# Fitting a helical minibinder to a YlxR domain

This site mixes greasy and charged surface at close quarters. Phenylalanine and leucine side chains lie among arginines and glutamates, so a binder has to cover hydrophobic atoms while leaving the neighbouring charges either solvated or paired. The target is a YlxR domain-containing protein from Desulfobulbales, and the binder is a 94-residue helical miniprotein.

Target sequence: MEPIRTCVACGRKGEKSALQRFVWGEDSPIRDTDGCAPGRGAYCCRDERCLERFAGQRKKWKRVFRL

Starting binder: SKLIRKIKRLFKIIKKNKRIKKHPEVKKLQTMIRMYLAELKETALKYDKLIKKASKKNKKKYKREEKKIDKELERVIKRLYKKLKKLVKKLENA

This is the structural model for those sequences.
């Protein structure tokens, strides 16, 4: 049974494989497709609207990634 | 690809103008384009692995699957690129 994660943009819950994992890069979130990148992960729906909201949350990234 | 080269040129223009670079909507669109470019790269790596292990029949299937995914990803990237290009032109004229 896969762990459940919550989309940071819309709040929907889903299995880990159904969501996109992001980790903190140098200056922005970067996609972690292998699931193996070190650091705190944030998860987001594959939906373009969710990605747009997440990409626009620049002021809130500190909280999301515990920077 | 031609789209990726266009994106690189546009990103260079943005880098040279700090006012444009700092604009919140420019930052958002660049971030989105980077996210989808990463997915395009990851799709290529995934299908390279699958094709290397596959039987002859399955290789053709995987190539078709990758092509469909790449087309959809490139369509989204092109739409975002056009939005970003229009915004940059507007900001250059302001």

All structures and binding effects here are computed rather than measured, and they may be mistaken.

The binder lays its third helix across the site, with some help from the fourth. Each variant makes one swap in the current lead, the best design up to that point.

## E42H

The binder's Glu42, on helix 3, forms a salt bridge with the target's Arg31 and rests against Thr33. For the E42H variant, binding probably stays about the same. The complex cannot be modelled reliably, so there are no contacts to explain this. The starting design remains the lead.

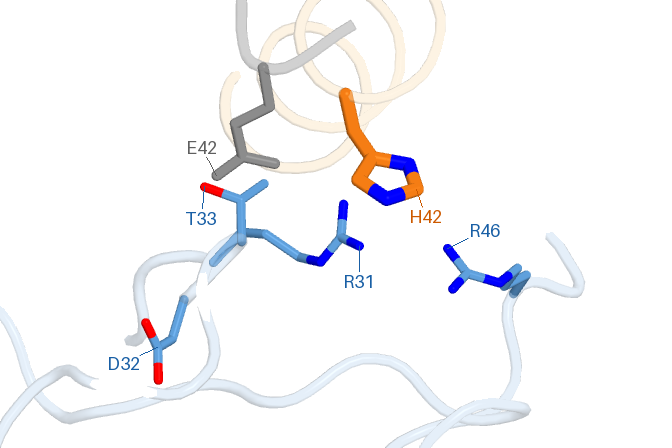
E42H near the target's Arg31, Asp32, Thr33 and Arg46, with the old side chain gray, the new one orange and target residues blue. These views use one predicted model apiece and draw its polar contacts as dashes; the discussion ignores those that don't recur across predictions.

## E39W

One turn back, the binder's Glu39 pairs with the target's Arg31 and Arg46. E39W yields a binder predicted to grip less firmly than the current lead, and it is dropped. Its placement is uncertain, but a bulky, neutral indole is presumably a poor substitute for a carboxylate among arginines.

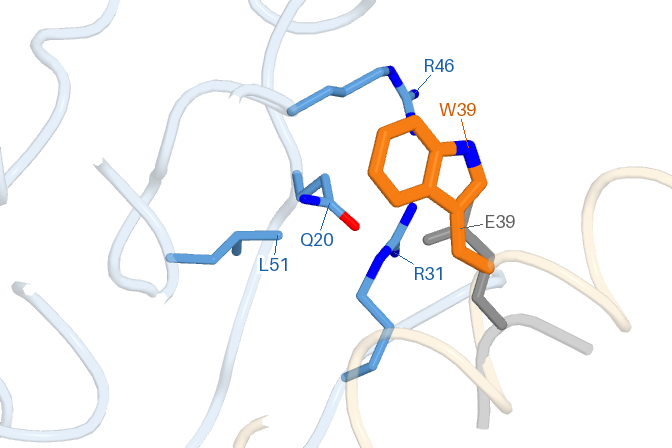
E39W beside the target's Gln20, Arg31, Arg46 and Leu51.

## E39D

This swap shortens the same arginine-bridging glutamate by a methylene. With E39D installed, the design is expected to be a superior binder, and it becomes the lead. Asp39 keeps the salt bridge to the target's Arg31, gives up Arg46 and gains a hydrogen bond to Gln20. The shorter arm likely holds the charge where it fits better, with less flexibility to lose on binding.

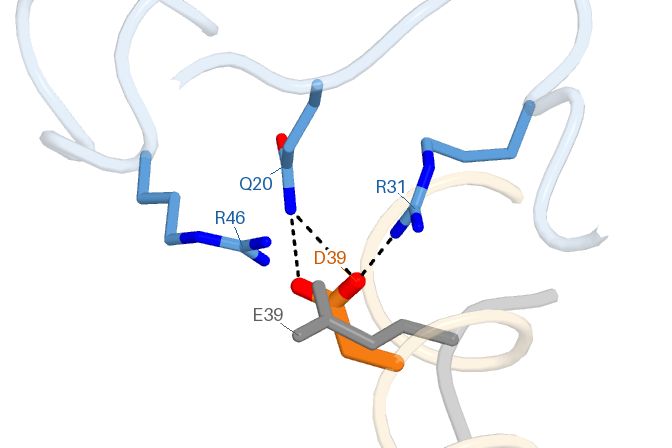
E39D with the target's Gln20, Arg31 and Arg46.

## K27E

In the lead, the binder's Lys27 on helix 3 lies against the target's Asp27 and hydrogen-bonds to its backbone, but also brushes the like-charged Arg58. K27E is predicted to be affinity-neutral and is not kept. Glu27 bridges to Arg58, but loses the hydrogen bond and now faces the negative charge of Asp27. The binder's Tyr36 also loses touch with the target's Glu48. One electrostatic conflict seems to have replaced another.

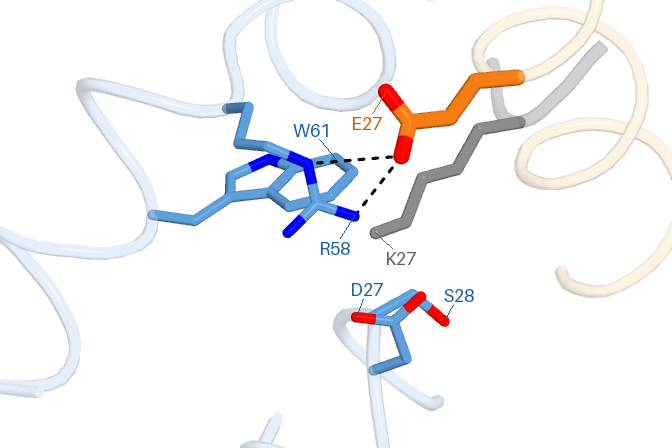
K27E among the target's Asp27, Ser28, Arg58 and Trp61.

## E42H with Asp39 in place

The binder's Glu42 still pairs with the target's Arg31 in this lead. Once E42H is introduced, the predicted interaction weakens sharply, and the swap is rejected. No dependable binding geometry emerges. A mostly neutral histidine would forfeit the salt bridge, though that does not explain why the starting design tolerated it.

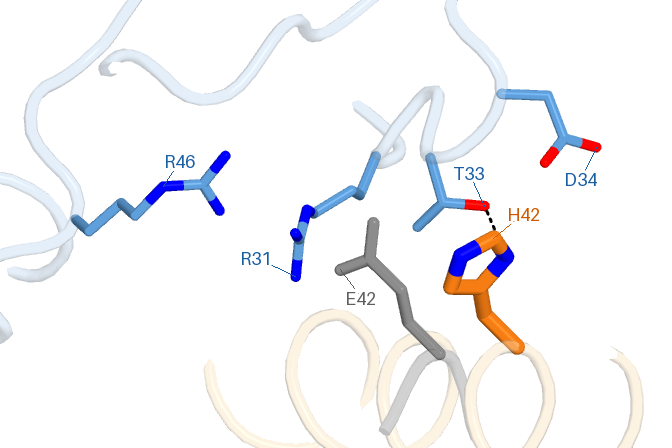
E42H near the target's Arg31, Thr33, Asp34 and Arg46.

## A38D

The binder's Ala38, also on helix 3, sets its methyl group against the target's Arg31. If A38D is made, the binder is expected to bind far worse, so alanine stays. The variant's placement is unresolved. An acid near arginine sounds attractive, but this one may crowd a close contact and repel the binder's own Asp39 and Glu42.

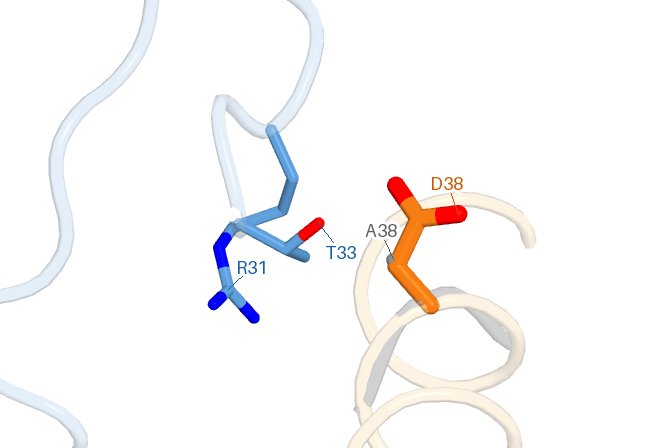
A38D, overlaid on the earlier design's pose, with the target's Arg31 and Thr33.

## E42D

Here the binder's Glu42, a salt-bridge partner of the target's Arg31, is shortened without changing its charge. For the E42D variant, binding probably deteriorates, and the lead is unchanged. The modelled complex is too uncertain to read, but aspartate may simply fall short of the arginine. What helps at position 39 does not transfer one turn along.

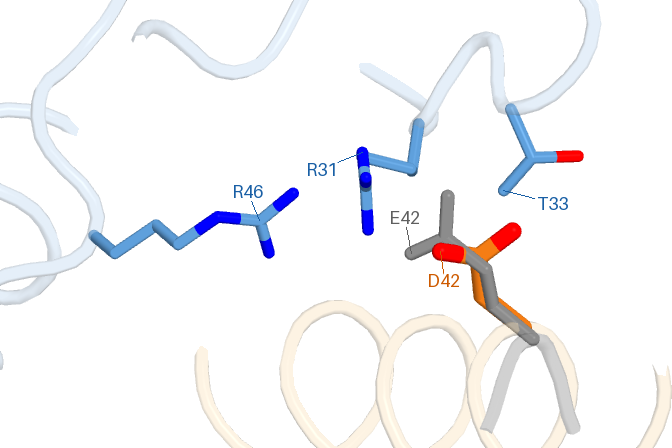
E42D near the target's Arg31, Thr33 and Arg46.

## M32L

The binder's Met32, on helix 3, leans on Glu52 in a target helix. M32L yields a binder predicted to grip more firmly, and it takes over as lead. Leu32 touches the target's Leu51 and Ala55 as well as Glu52, although the binder's Tyr36 loses contact with Glu48. A compact, branched side chain plausibly fits this helical surface better than a long, flexible one.

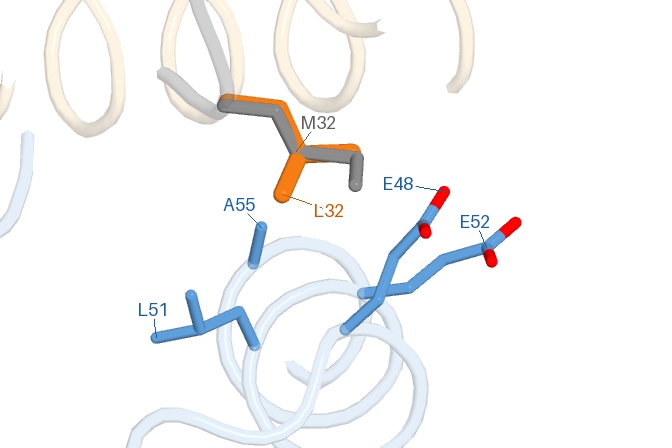
M32L against the target's Glu48, Leu51, Glu52 and Ala55.

## E42H with Leu32 in place

The lead now carries Asp39 and Leu32, and its Glu42 meets the target's Arg31 and Thr33. With E42H installed, it is expected to be a much inferior binder, and glutamate is retained. Again the complex has no trustworthy arrangement. Better packing at position 32 apparently cannot make up for the missing charge.

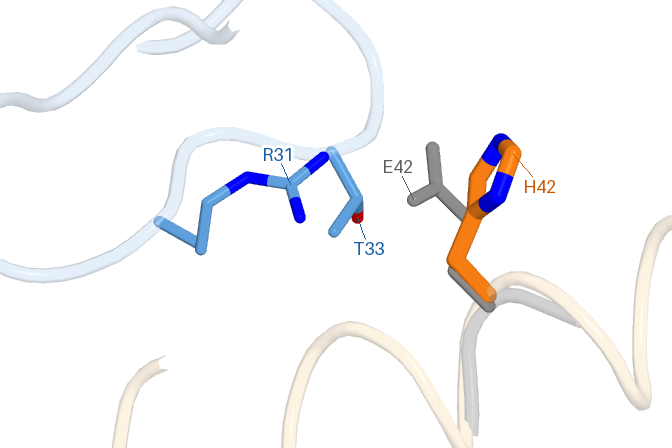
E42H, superimposed on the earlier design's pose, with the target's Arg31 and Thr33.

## V76A

The binder's Val76, on helix 4, only grazes the target's Glu48. V76A is computed to reduce affinity and is discarded. Ala76 makes no persistent contact with the target. So faint a lost contact hardly explains the result; valine may also support the binder's own helix packing.

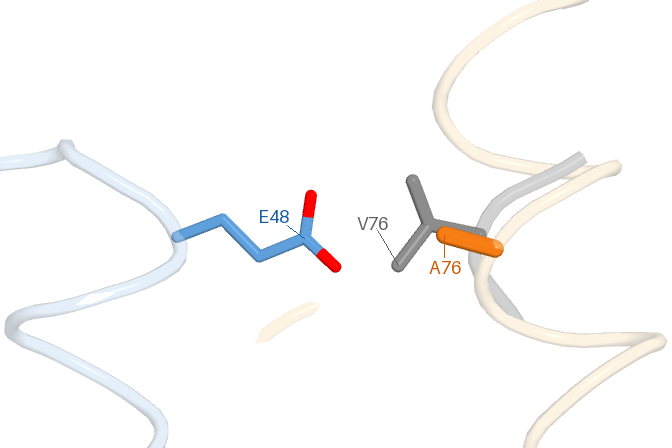
V76A opposite the target's Glu48.

## K78E

The binder's Lys78, also on helix 4, has no lasting contact with the target. Once K78E is introduced, the predicted interaction is essentially unaltered, and the lead stands. Glu78 likewise stays clear of the target, which is probably why reversing the charge matters so little.

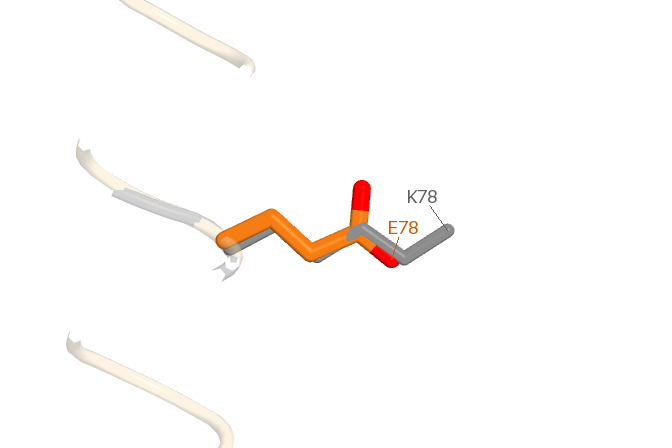
K78E, with no target residue near enough to draw.

## M35F

The binder's Met35, in the middle of the helix 3 contact face, touches the target's Phe22 and Phe54. If M35F is made, the binder is predicted to bind better, and this becomes the lead. Phe35 keeps those partners and extends to Pro29, Leu51 and Ala55. The broad, rigid ring probably fills this hydrophobic patch between strand and helix more completely than methionine does.

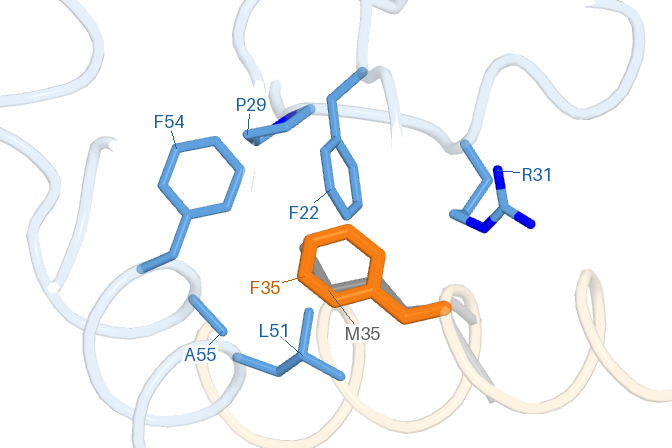
M35F among the target's Phe22, Pro29, Arg31, Leu51, Phe54 and Ala55.

## K27E with Phe35 in place

The binder's Lys27 still hydrogen-bonds to the backbone of the target's Asp27 and sits close to Arg58. For the K27E variant, binding probably remains much as it was, so lysine stays. Glu27 pairs with Arg58 and now touches Trp61, but sacrifices the hydrogen bond and lies near the acidic Asp27. Gains and losses again appear to cancel.

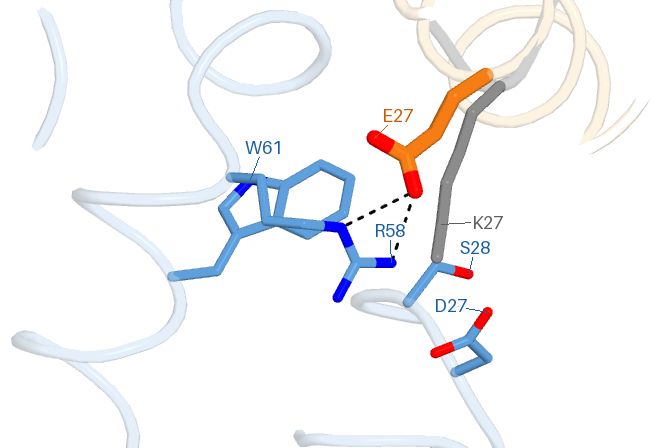
K27E with the target's Asp27, Ser28, Arg58 and Trp61.

## E42N

This swap puts a short, neutral amide in place of the binder's Glu42, which contacts the target's Arg31 and Thr33. E42N yields a binder predicted to grip far less firmly, and it is rejected. Asn42 hydrogen-bonds to Thr33, but the salt bridge is gone. The binder's Asp39 settles against Arg31, while its Lys27 lets go of the target's Asp27 and its Phe35 leaves Leu51. Losing the charge pair seems to disturb the seating of the whole helix.

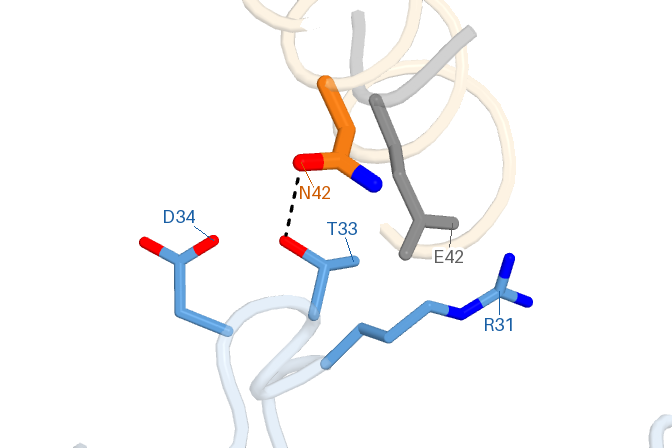
E42N beside the target's Arg31, Thr33 and Asp34.

## E42H with Phe35 in place

Histidine again replaces the binder's Glu42, the partner of the target's Arg31 and Thr33. With E42H installed, the design is expected to be an inferior binder, and the lead holds. His42 retains only the Thr33 contact. The binder's Phe35 trades Leu51 and Ala55 for Arg31, and its Asp39 loses the hydrogen bond to Gln20. As with asparagine, the salt bridge appears to help keep other contacts in register.

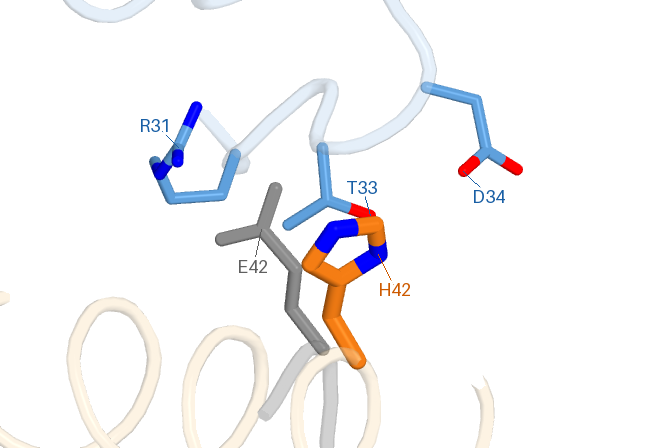
E42H beside the target's Arg31, Thr33 and Asp34.

## L32N

The binder's Leu32 nestles against the target's Leu51, Glu52 and Ala55. L32N is predicted to be roughly affinity-neutral and is not adopted. Asn32 touches only Ala55, while the binder's Phe35 picks up Arg31 and its Val76 closes on Glu48. Those contacts may compensate. Asparagine is also compact and branched, so with Phe35 present, shape may matter more here than hydrophobicity.

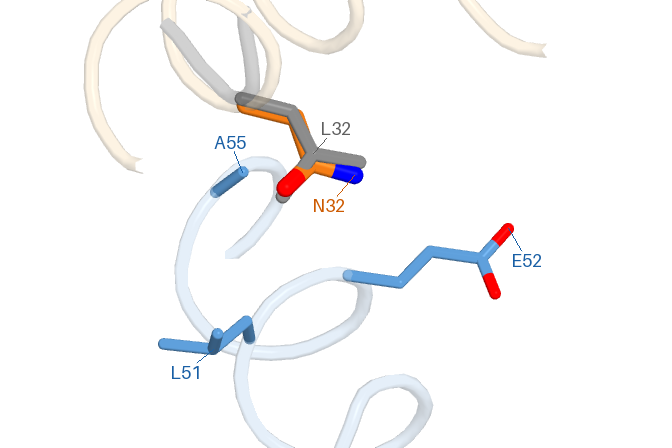
L32N facing the target's Leu51, Glu52 and Ala55.

## What this target wants from a binder

The best design carries E39D, M32L and M35F. It is predicted to bind far better than the starting design, and its interface is modelled with confidence.

Final binder: SKLIRKIKRLFKIIKKNKRIKKHPEVKKLQTLIRFYLADLKETALKYDKLIKKASKKNKKKYKREEKKIDKELERVIKRLYKKLKKLVKKLENA

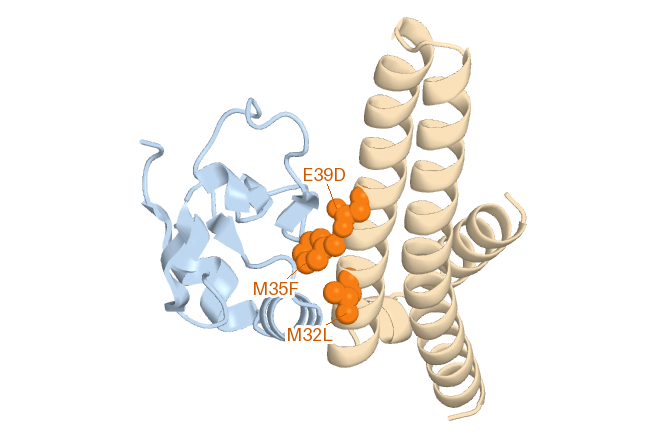
The whole final complex, with the target pale blue, the binder pale orange and the side chains changed from the start as orange spheres.

The predictions favor a helix with an aromatic centre and precisely placed acids. Binder position 35 does best with phenylalanine, covering the patch around the target's Phe22, Leu51 and Phe54. Next to it, position 32 suits a compact side chain, with leucine preferred to methionine and asparagine tolerated alongside Phe35. The target's Arg31 is best served by a short aspartate at binder position 39, a longer glutamate at 42 and a small alanine at 38.

The binder's Lys28 and Arg79 form salt bridges to the target's Glu52 and Glu48, its Thr31 meets Ala55 and Trp61, and its Tyr36 meets Leu51, though none of these positions is varied. Binder positions 27 and 78 accept either lysine or glutamate. The predictions argue against shortening or neutralizing Glu42, putting tryptophan at 39, adding an acid at 38, or trimming Val76 to alanine.